# Mutating a minibinder against thioredoxin

The target is thioredoxin from Mammaliicoccus.

Target sequence: MKIIDSFDKLNEKIDAHAFTLIYVSSENCSVCKADHPIVQKMTEDYQIPAYEIVADQVPEAVGQLNLFTSPVVLLYYNQKEVHRQARIIDFDELQYRIEQITNL

Starting binder sequence: NDDKDRVRLAFGDFQNYLRENGYGDLVDDEDDDVEEDISLREFNKLFFDREVALMTDPEERRRFFRRLFKLFRKFYRRVLAQ

Structure prediction before any mutation:
């Protein structure tokens, strides 16, 4: 996933696509490292534009999106947040939500 | 299995967060006075509650982290027992 280094650039990516996944990680996050390849593969399998934010590097995004833990997965559809999970990601639920949206 | 490993990593990360931010005594407290079991979905909701972002009272913030840790530990132990 391409790393985005500002909140403005993140909003540009969300605006540019009908459906976007945002992965929020942090430095020194062991579960973020373990989950990253799982998220990456899922976005590739469903051909979803996906971007990563390292929360430590983008404090405006933390404040604006209320991201006080990691990892976080956000789904945006037509520029609206339609799903989020934090800390322990349920990948079966994430896959179900992605499939639900892609069948719209 | 992979789910247990991921939960173990996530719990360990949270323990480290608490230790680094002055809540290490909560990690060492073995009191399990939390009565409810929670699902992963319910646990996820606790991380998006606005109360942490709006907490200015150190005592209120400490009570929130104590409750959150006890719930996480209970969930973690349930997953490992499966």
């Amino acid at each position: 996933m391409k790393i985005i280094d500002s909140f403005d650039k993140l909003n540009e990516k969300i605006d540019a696509h009908a459906f976007t996944l945002i992965y929020v990680s942090s430095e020194n996050c062991s579960v973020c490292k373990a989950d990253h390849p799982i998220v990456q593969k899922m976005t590739e399998d469903y051909q979803i534009p996906a971007y990563e934010i390292v929360a430590d590097q983008v404090p405006e995004a933390v404040g604006q999106l209320n991201l006080f833990t990691s990892p976080v997965v956000l789904l945006y559809y037509n520029q609206k947040e339609v799903h989020r999970q934090a800390r322990i990601i349920d990948f079966d639920e994430l896959q179900y939500r992605i499939e639900q949206i892609t069948n719209l | 299995n992979d789910d247990k490993d991921r939960v173990r990593l996530a719990f360990g990360d949270f323990q480290n967060y608490l230790r680094e931010n002055g809540y290490g005594d909560l990690v060492d407290d073995e009191d399990d006075d939390v009565e409810e079991d929670i699902s992963l979905r319910e646990f996820n909701k606790l991380f998006f509650d606005r109360e942490v972002a709006l907490m200015t009272d150190p005592e209120e913030r400490r009570r929130f982290f104590r409750r959150l840790f006890k719930l996480f530990r209970k969930f973690y132990r349930r997953v490992l027992a499966q």

Every structure described here, and every effect on binding, is a computed prediction rather than a measurement.

## F48L

What happens when F48, in the binder's third helix, becomes leucine? The mutation is predicted to be harmless but no real help, so the starting design remains the incumbent, the best design so far. F48 lies against target V72 and the strand residues R84, Q85 and A86. Leucine keeps the strand contacts and lets go of V72, while the backbone of binder A10 loses a hydrogen bond to target R87. The aromatic ring appears dispensable.

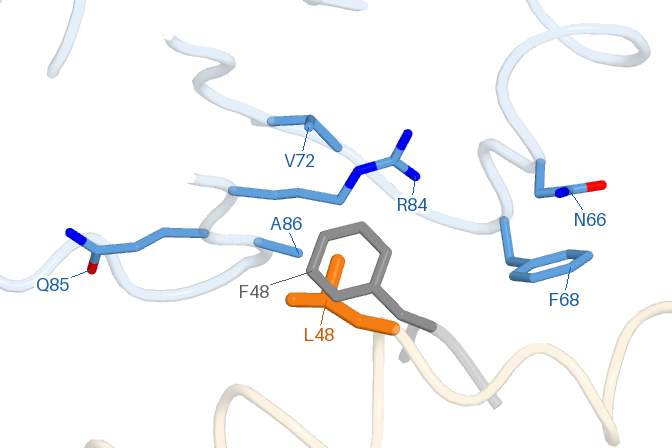
F48L near target V72, R84, Q85 and A86, with the old side chain in gray, the new one in orange and target residues in blue. These views use one predicted model apiece and draw its polar contacts as dashes; the text follows the consensus of the predictions, so the two can differ.

## D13N

How does an amide compare with the acid at D13, in the binder's first helix? D13N is expected to reduce affinity sharply and is discarded. D13 sits against target C29 and S30, hydrogen bonding to the S30 side chain and the backbone of S30 and V31. With asparagine, no reliable bound arrangement emerges. Exposed backbone NH groups at the start of a helix often favor a carboxylate, which may be why similar size is not enough.

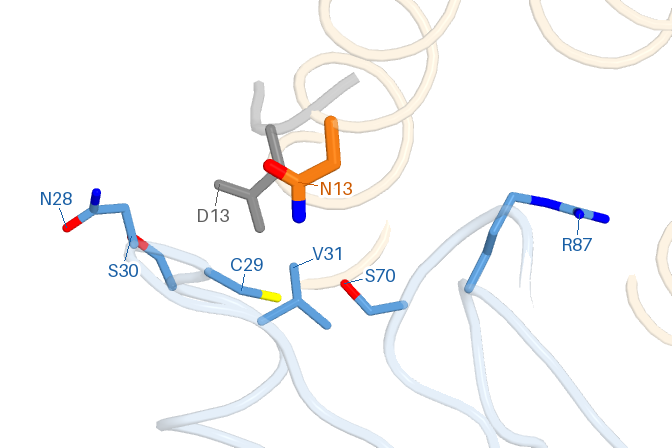
D13N beside target C29, S30 and V31.

## L9T and D49W

What comes of pairing L9T in the binder's first helix with D49W in a loop? Together they are predicted to destabilize the complex severely, and the incumbent stays. L9 covers target S30 and V31, whereas D49 has no consistent partner. The candidate cannot be placed on the target with confidence. Losing leucine's nonpolar reach is a plausible cause, but the bulky tryptophan could also contribute.

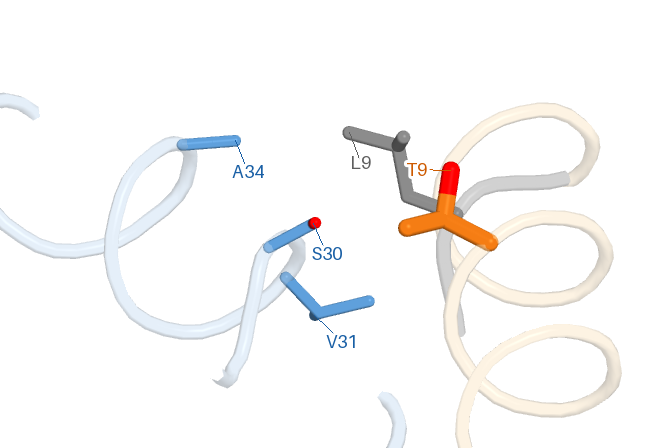
L9T near target S30, V31 and A34.

## L9A

What if binder L9 alone changes, this time to alanine? The predicted effect is very harmful, and the mutation is dropped. The binding geometry is again uncertain. A methyl group probably cannot cover target S30 and V31 as leucine does, which suggests that this small patch of packing matters in its own right.

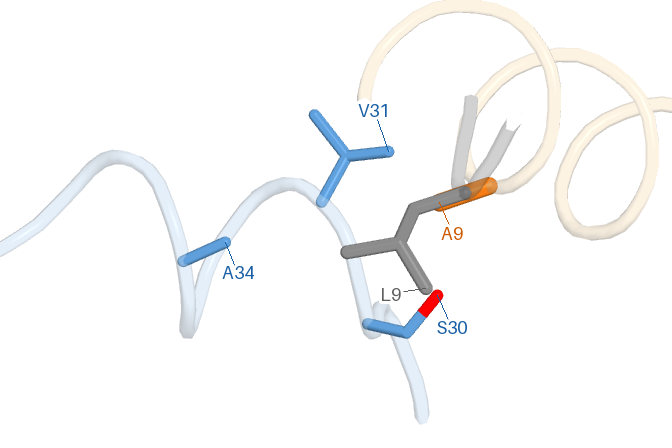
L9A alongside target S30, V31 and A34.

## D13R

How does the complex respond to a positive charge at binder position 13? A large loss of affinity is expected from D13R, so aspartate stays. No dependable pose is found. Arginine cannot accept the hydrogen bonds that aspartate takes from target S30 and V31, and it is much longer. Together with D13N, this points to a need for a compact, negatively charged acceptor.

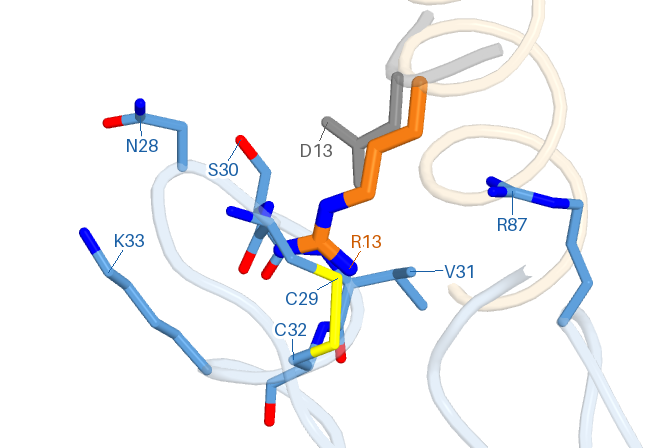
D13R laid onto the incumbent's pose, near target C29, S30, V31 and K33.

## L9Y

What does a larger, aromatic side chain do at binder position 9? L9Y is predicted to be harmful, though less so than L9A, and is set aside. Its placement is too uncertain to show what becomes of the packing against target S30 and V31. Since both a smaller and a larger residue fall behind, the site seems to favor leucine's size and shape.

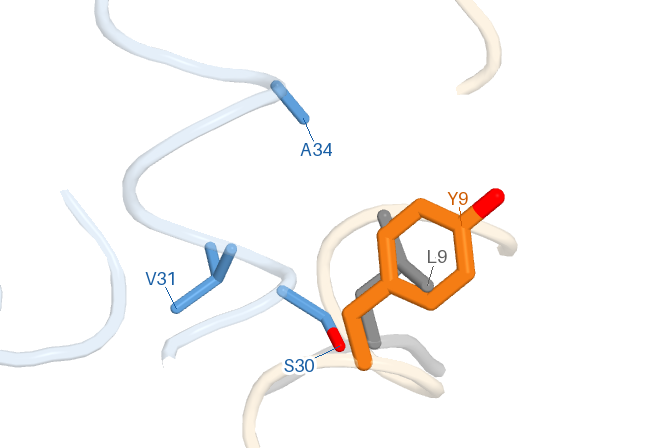
L9Y next to target S30, V31 and A34.

## F48A

What follows from cutting binder F48 back to alanine? This mutation is predicted to stabilize the complex greatly, and the candidate becomes the incumbent. A48 touches only target R84, giving up V72, Q85 and A86. Elsewhere, binder F43 now meets target R87, and binder R50 forms a salt bridge with target E81, although it also approaches the like charge of R84. Removing bulk may let the neighboring residues settle more favorably, with leucine still too large to allow it.

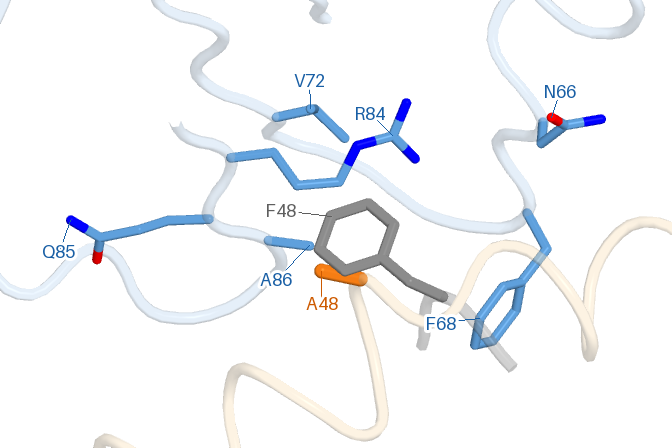
F48A with target V72, R84, Q85 and A86.

## F14D

How does aspartate fare in place of F14, in the binder's first helix? F14D is expected to reduce affinity substantially and is not kept. The phenyl ring rests against target R87, and the candidate without it has no well-defined bound position. An acid might seem a natural partner for arginine, but aspartate may be too short to pair with it here, and it removes a broad nonpolar surface.

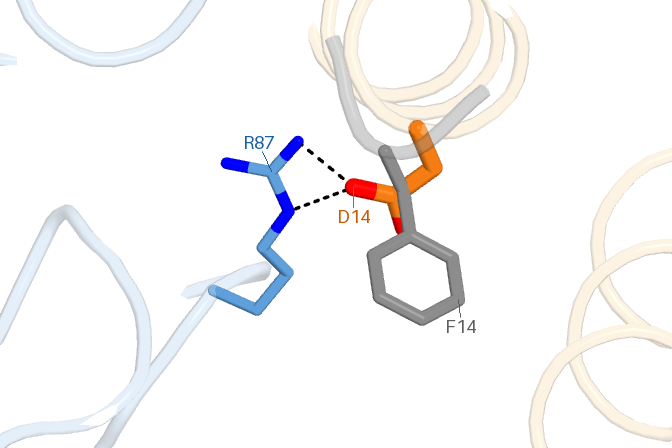
F14D beside target R87.

## A10M and N44I

What is the effect of A10M in the binder's first helix together with N44I in its third? The pair is predicted to be very harmful, leaving the incumbent in place. A10 fits against target V31 and I88, while N44 contacts target Q85 and A86 and hydrogen bonds to the backbone of A86 and I88. The candidate yields no trustworthy pose. Methionine may crowd a tight space, and isoleucine's side chain cannot form hydrogen bonds, but their effects cannot be separated.

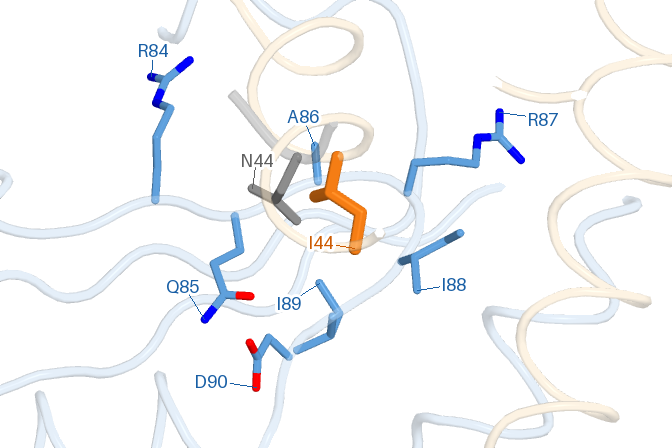
N44I superimposed on the incumbent's pose, near target Q85, A86 and I88.

## N44M

And if binder N44 alone becomes methionine? N44M is predicted to destabilize the complex, so asparagine is retained. Methionine lies against target I88 and D90, without the hydrogen bonds to the A86 and I88 backbone. Binder V7, A10 and L40 also lose touch with I88. The amide seems to hold this target segment in a way that nonpolar contact does not replace.

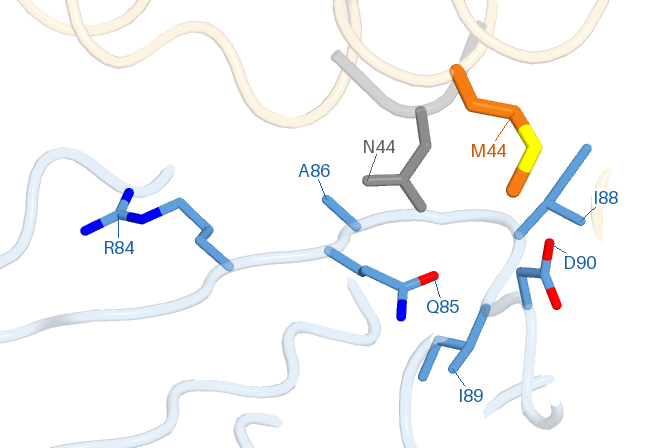
N44M among target Q85, A86, I88 and D90.

## D49I and R50Q

What happens when the binder takes D49I in a loop and R50Q in its fourth helix? Affinity is expected to fall steeply, and neither mutation is carried forward. D49 only grazes target N66 and F68, and isoleucine still grazes F68. Q50 keeps arginine's contacts with target N66 and R84 and adds a hydrogen bond to N66, but the salt bridge to E81 disappears. That loss may outweigh relief from the repulsion with R84, though D49I could share the blame.

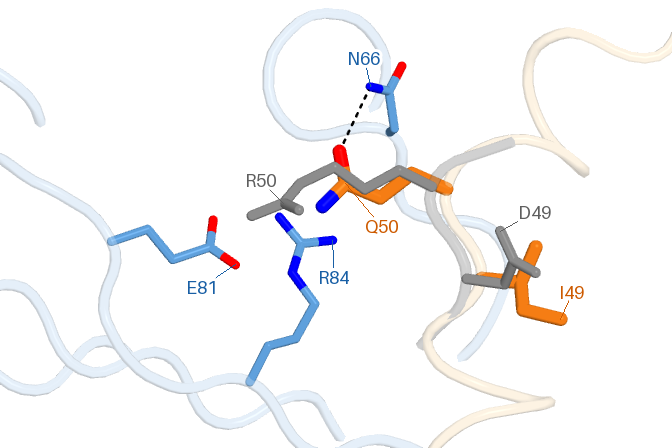
R50Q and D49I near target N66, E81 and R84.

## Y17E

How does glutamate compare with Y17, in the binder's first helix? Y17E is expected to enhance affinity, and it joins F48A in the new incumbent. Tyrosine merely brushes target F68, whereas glutamate forms a salt bridge with target R87. Exchanging a marginal contact for a complementary charge is the likely source of the gain. Unlike F14D, it offers R87 an acid while leaving the binder's F14 ring in place.

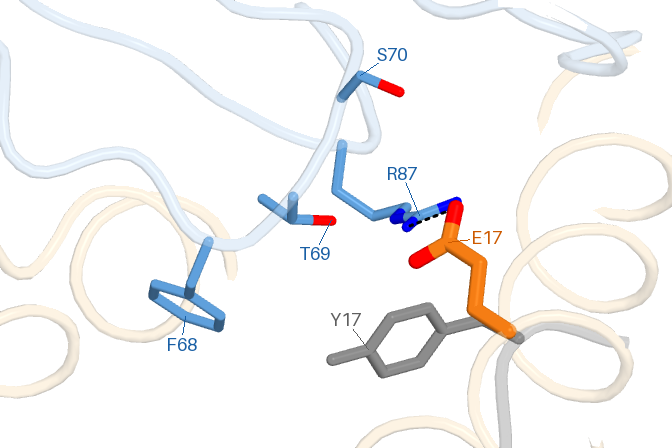
Y17E with target F68, T69, S70 and R87.

## L40A and F64Q

What do L40A in the binder's third helix and F64Q in its fifth do together? They are predicted to be harmful, and the incumbent stands. Alanine gives up leucine's packing against target I88 and D90, and glutamine leaves target F68. The salt bridge from binder R41 to target E93 also goes, as does binder F43's contact with target R87. Binder N44 gains a hydrogen bond to target Q85, and binder A53 reaches target L67 and F68, but these apparently do not compensate. Either mutation could be responsible.

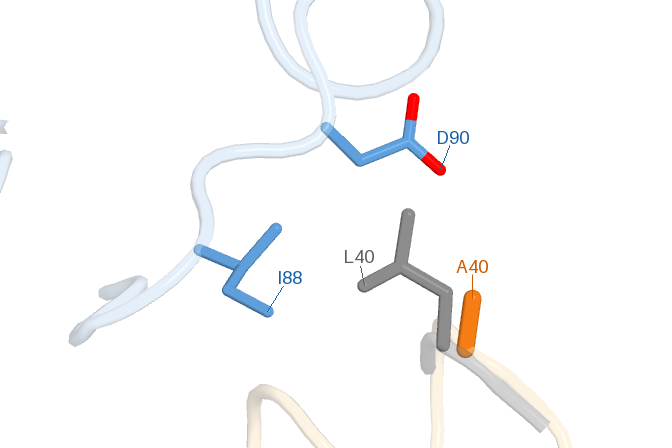
L40A beside target I88 and D90.

## E17R

What does reversing the charge at binder position 17 do? E17R is predicted to destabilize the complex strongly, so glutamate stays. The salt bridge to target R87 gives way to a glancing contact with target F68. The variants here follow a sensible electrostatic order: next to R87, an acid is favored over neutral tyrosine, and another positive charge is probably repelled.

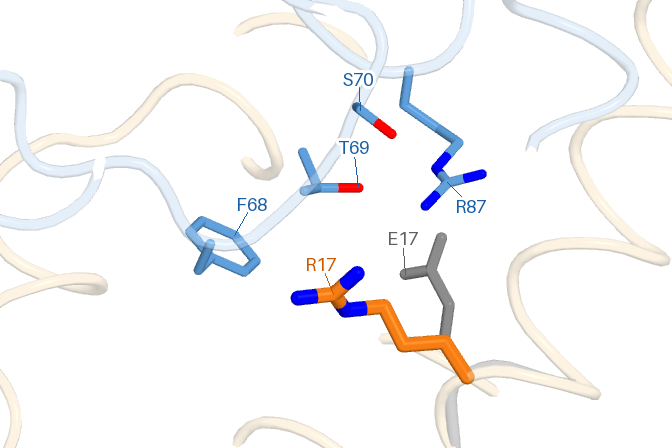
E17R near target F68, T69, S70 and R87.

## F43L and L68D

How does the binder fare with F43L in its third helix and L68D in its fifth? Predicted affinity is essentially unchanged, and the candidate is not adopted. F43 lies against target R87 and I88, while leucine only skims I88. Binder L68 contacts target F68, and aspartate does not. Binder A53 gains contact with that ring as binder F47 loses it. The binder also loses the A10 backbone hydrogen bond to target R87 and the R50 salt bridge to target E81. The contacts do not explain why these losses cost so little.

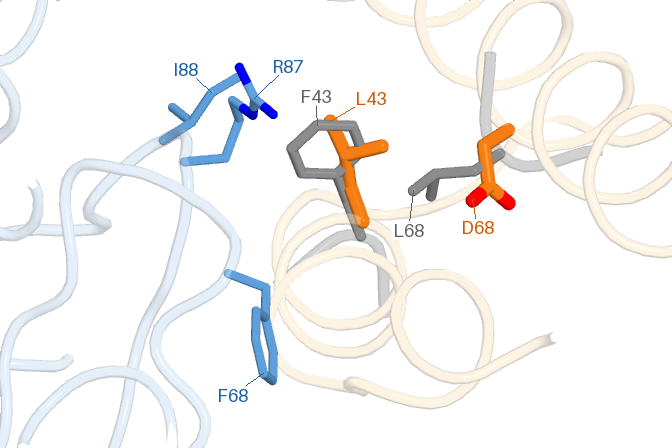
F43L and L68D with target F68, R87 and I88.

## D13S and R50T

What results from small hydroxyl side chains at binder positions 13 and 50? A major reduction in affinity is expected, and both mutations are discarded. In the incumbent, D13 hydrogen bonds to target S30 and V31, and R50 pairs with target E81. Without these charges, the binder's position is unresolved. The result agrees with earlier candidates that alter either site, though it cannot apportion the damage.

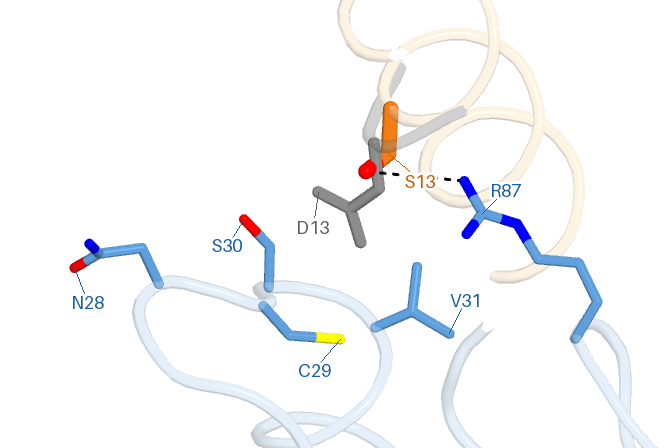
D13S next to target C29, S30 and V31.

## D2M and F43L

What if F43L is instead combined with D2M, in the loop at the binder's N terminus? This combination is predicted to be helpful, and both mutations pass into the new incumbent. Neither residue at position 2 makes a lasting target contact, and L43 again trades packing against target R87 and I88 for a light touch on I88. Binder N44 gains a hydrogen bond to target Q85, but binder V7 and A10 leave I88, and A10 loses its backbone hydrogen bond to R87. These contacts offer no clear reason for the gain, and neither mutation is tested alone.

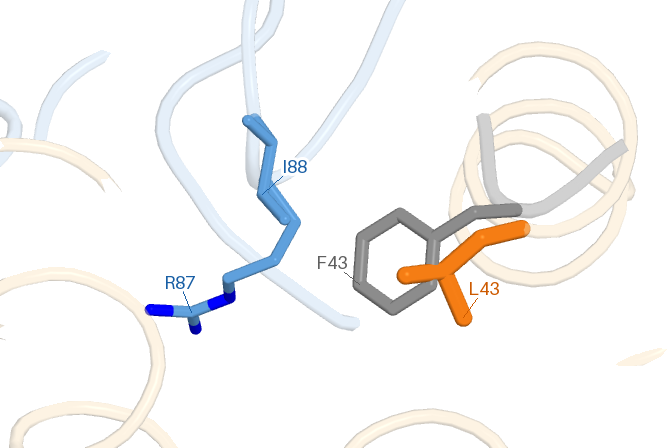
F43L beside target R87 and I88.

## N1H

What does histidine do as the binder's first residue? N1H is predicted to be harmless, with no clear benefit, so the incumbent is unchanged. Asparagine only just reaches target D92, and histidine has no consistent partner. Binder E17 picks up a hydrogen bond to target T69 without shifting the overall result. This terminal position appears peripheral to the interface.

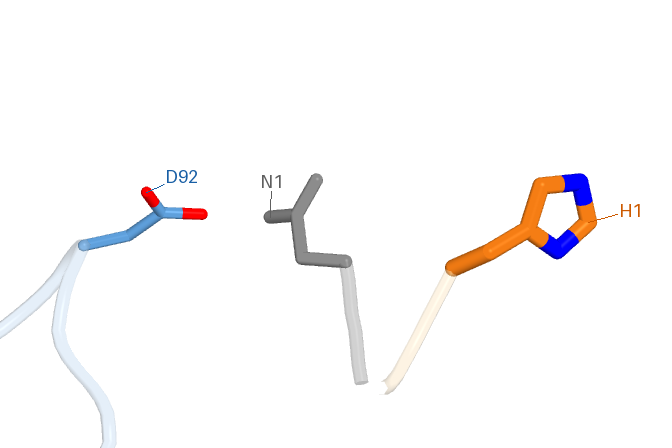
N1H near target D92.

## The resulting design

The best design overall is the candidate that adds D2M and F43L to F48A and Y17E. It is predicted to form a much more stable complex than the starting binder, and its interface is modelled with confidence.

Final binder sequence: NMDKDRVRLAFGDFQNELRENGYGDLVDDEDDDVEEDISLRELNKLFADREVALMTDPEERRRFFRRLFKLFRKFYRRVLAQ

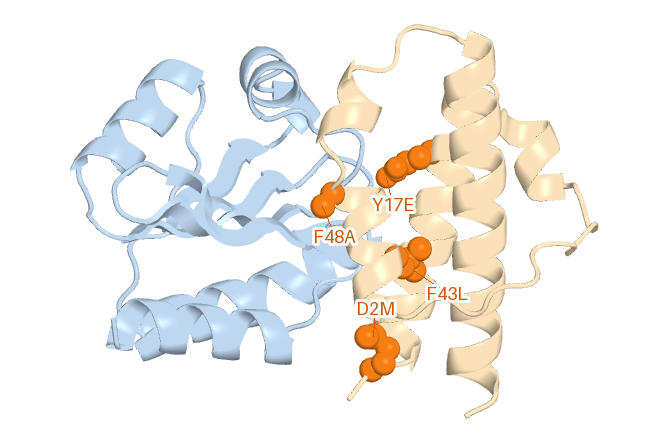
The whole final complex, with the target in pale blue, the binder in pale orange and the side chains changed by D2M, Y17E, F43L and F48A as orange spheres.

## What this thioredoxin wants from a binder

The predictions favor short polar side chains where the target exposes its backbone: aspartate at binder position 13 for target S30 and V31, and asparagine at 44 for target A86 and I88. They also favor leucine at binder position 9, over target S30 and V31, and phenylalanine at 14, against target R87. At binder position 48, facing the target's strand, alanine is preferred to phenylalanine or leucine.

Complementary charges add to this core. Glutamate at binder position 17 pairs with target R87, and arginine at 50 with target E81, although R50 is only ever changed alongside another residue. The final model also has salt bridges from binder R6 to target D35 and from binder R41 to target E93, neither tested by mutation. Nonpolar binder residues cover the target's exposed hydrophobic side chains, with L40, F72 and F75 on I88, and F47, V52, F64, F65 and L68 on F68. Their individual contributions remain unresolved.

The predictions argue against neutralizing or reversing the charge of binder D13, replacing N44 with a nonpolar residue, shrinking or enlarging L9, and placing aspartate at 14, a positive charge at 17 or bulk at 48.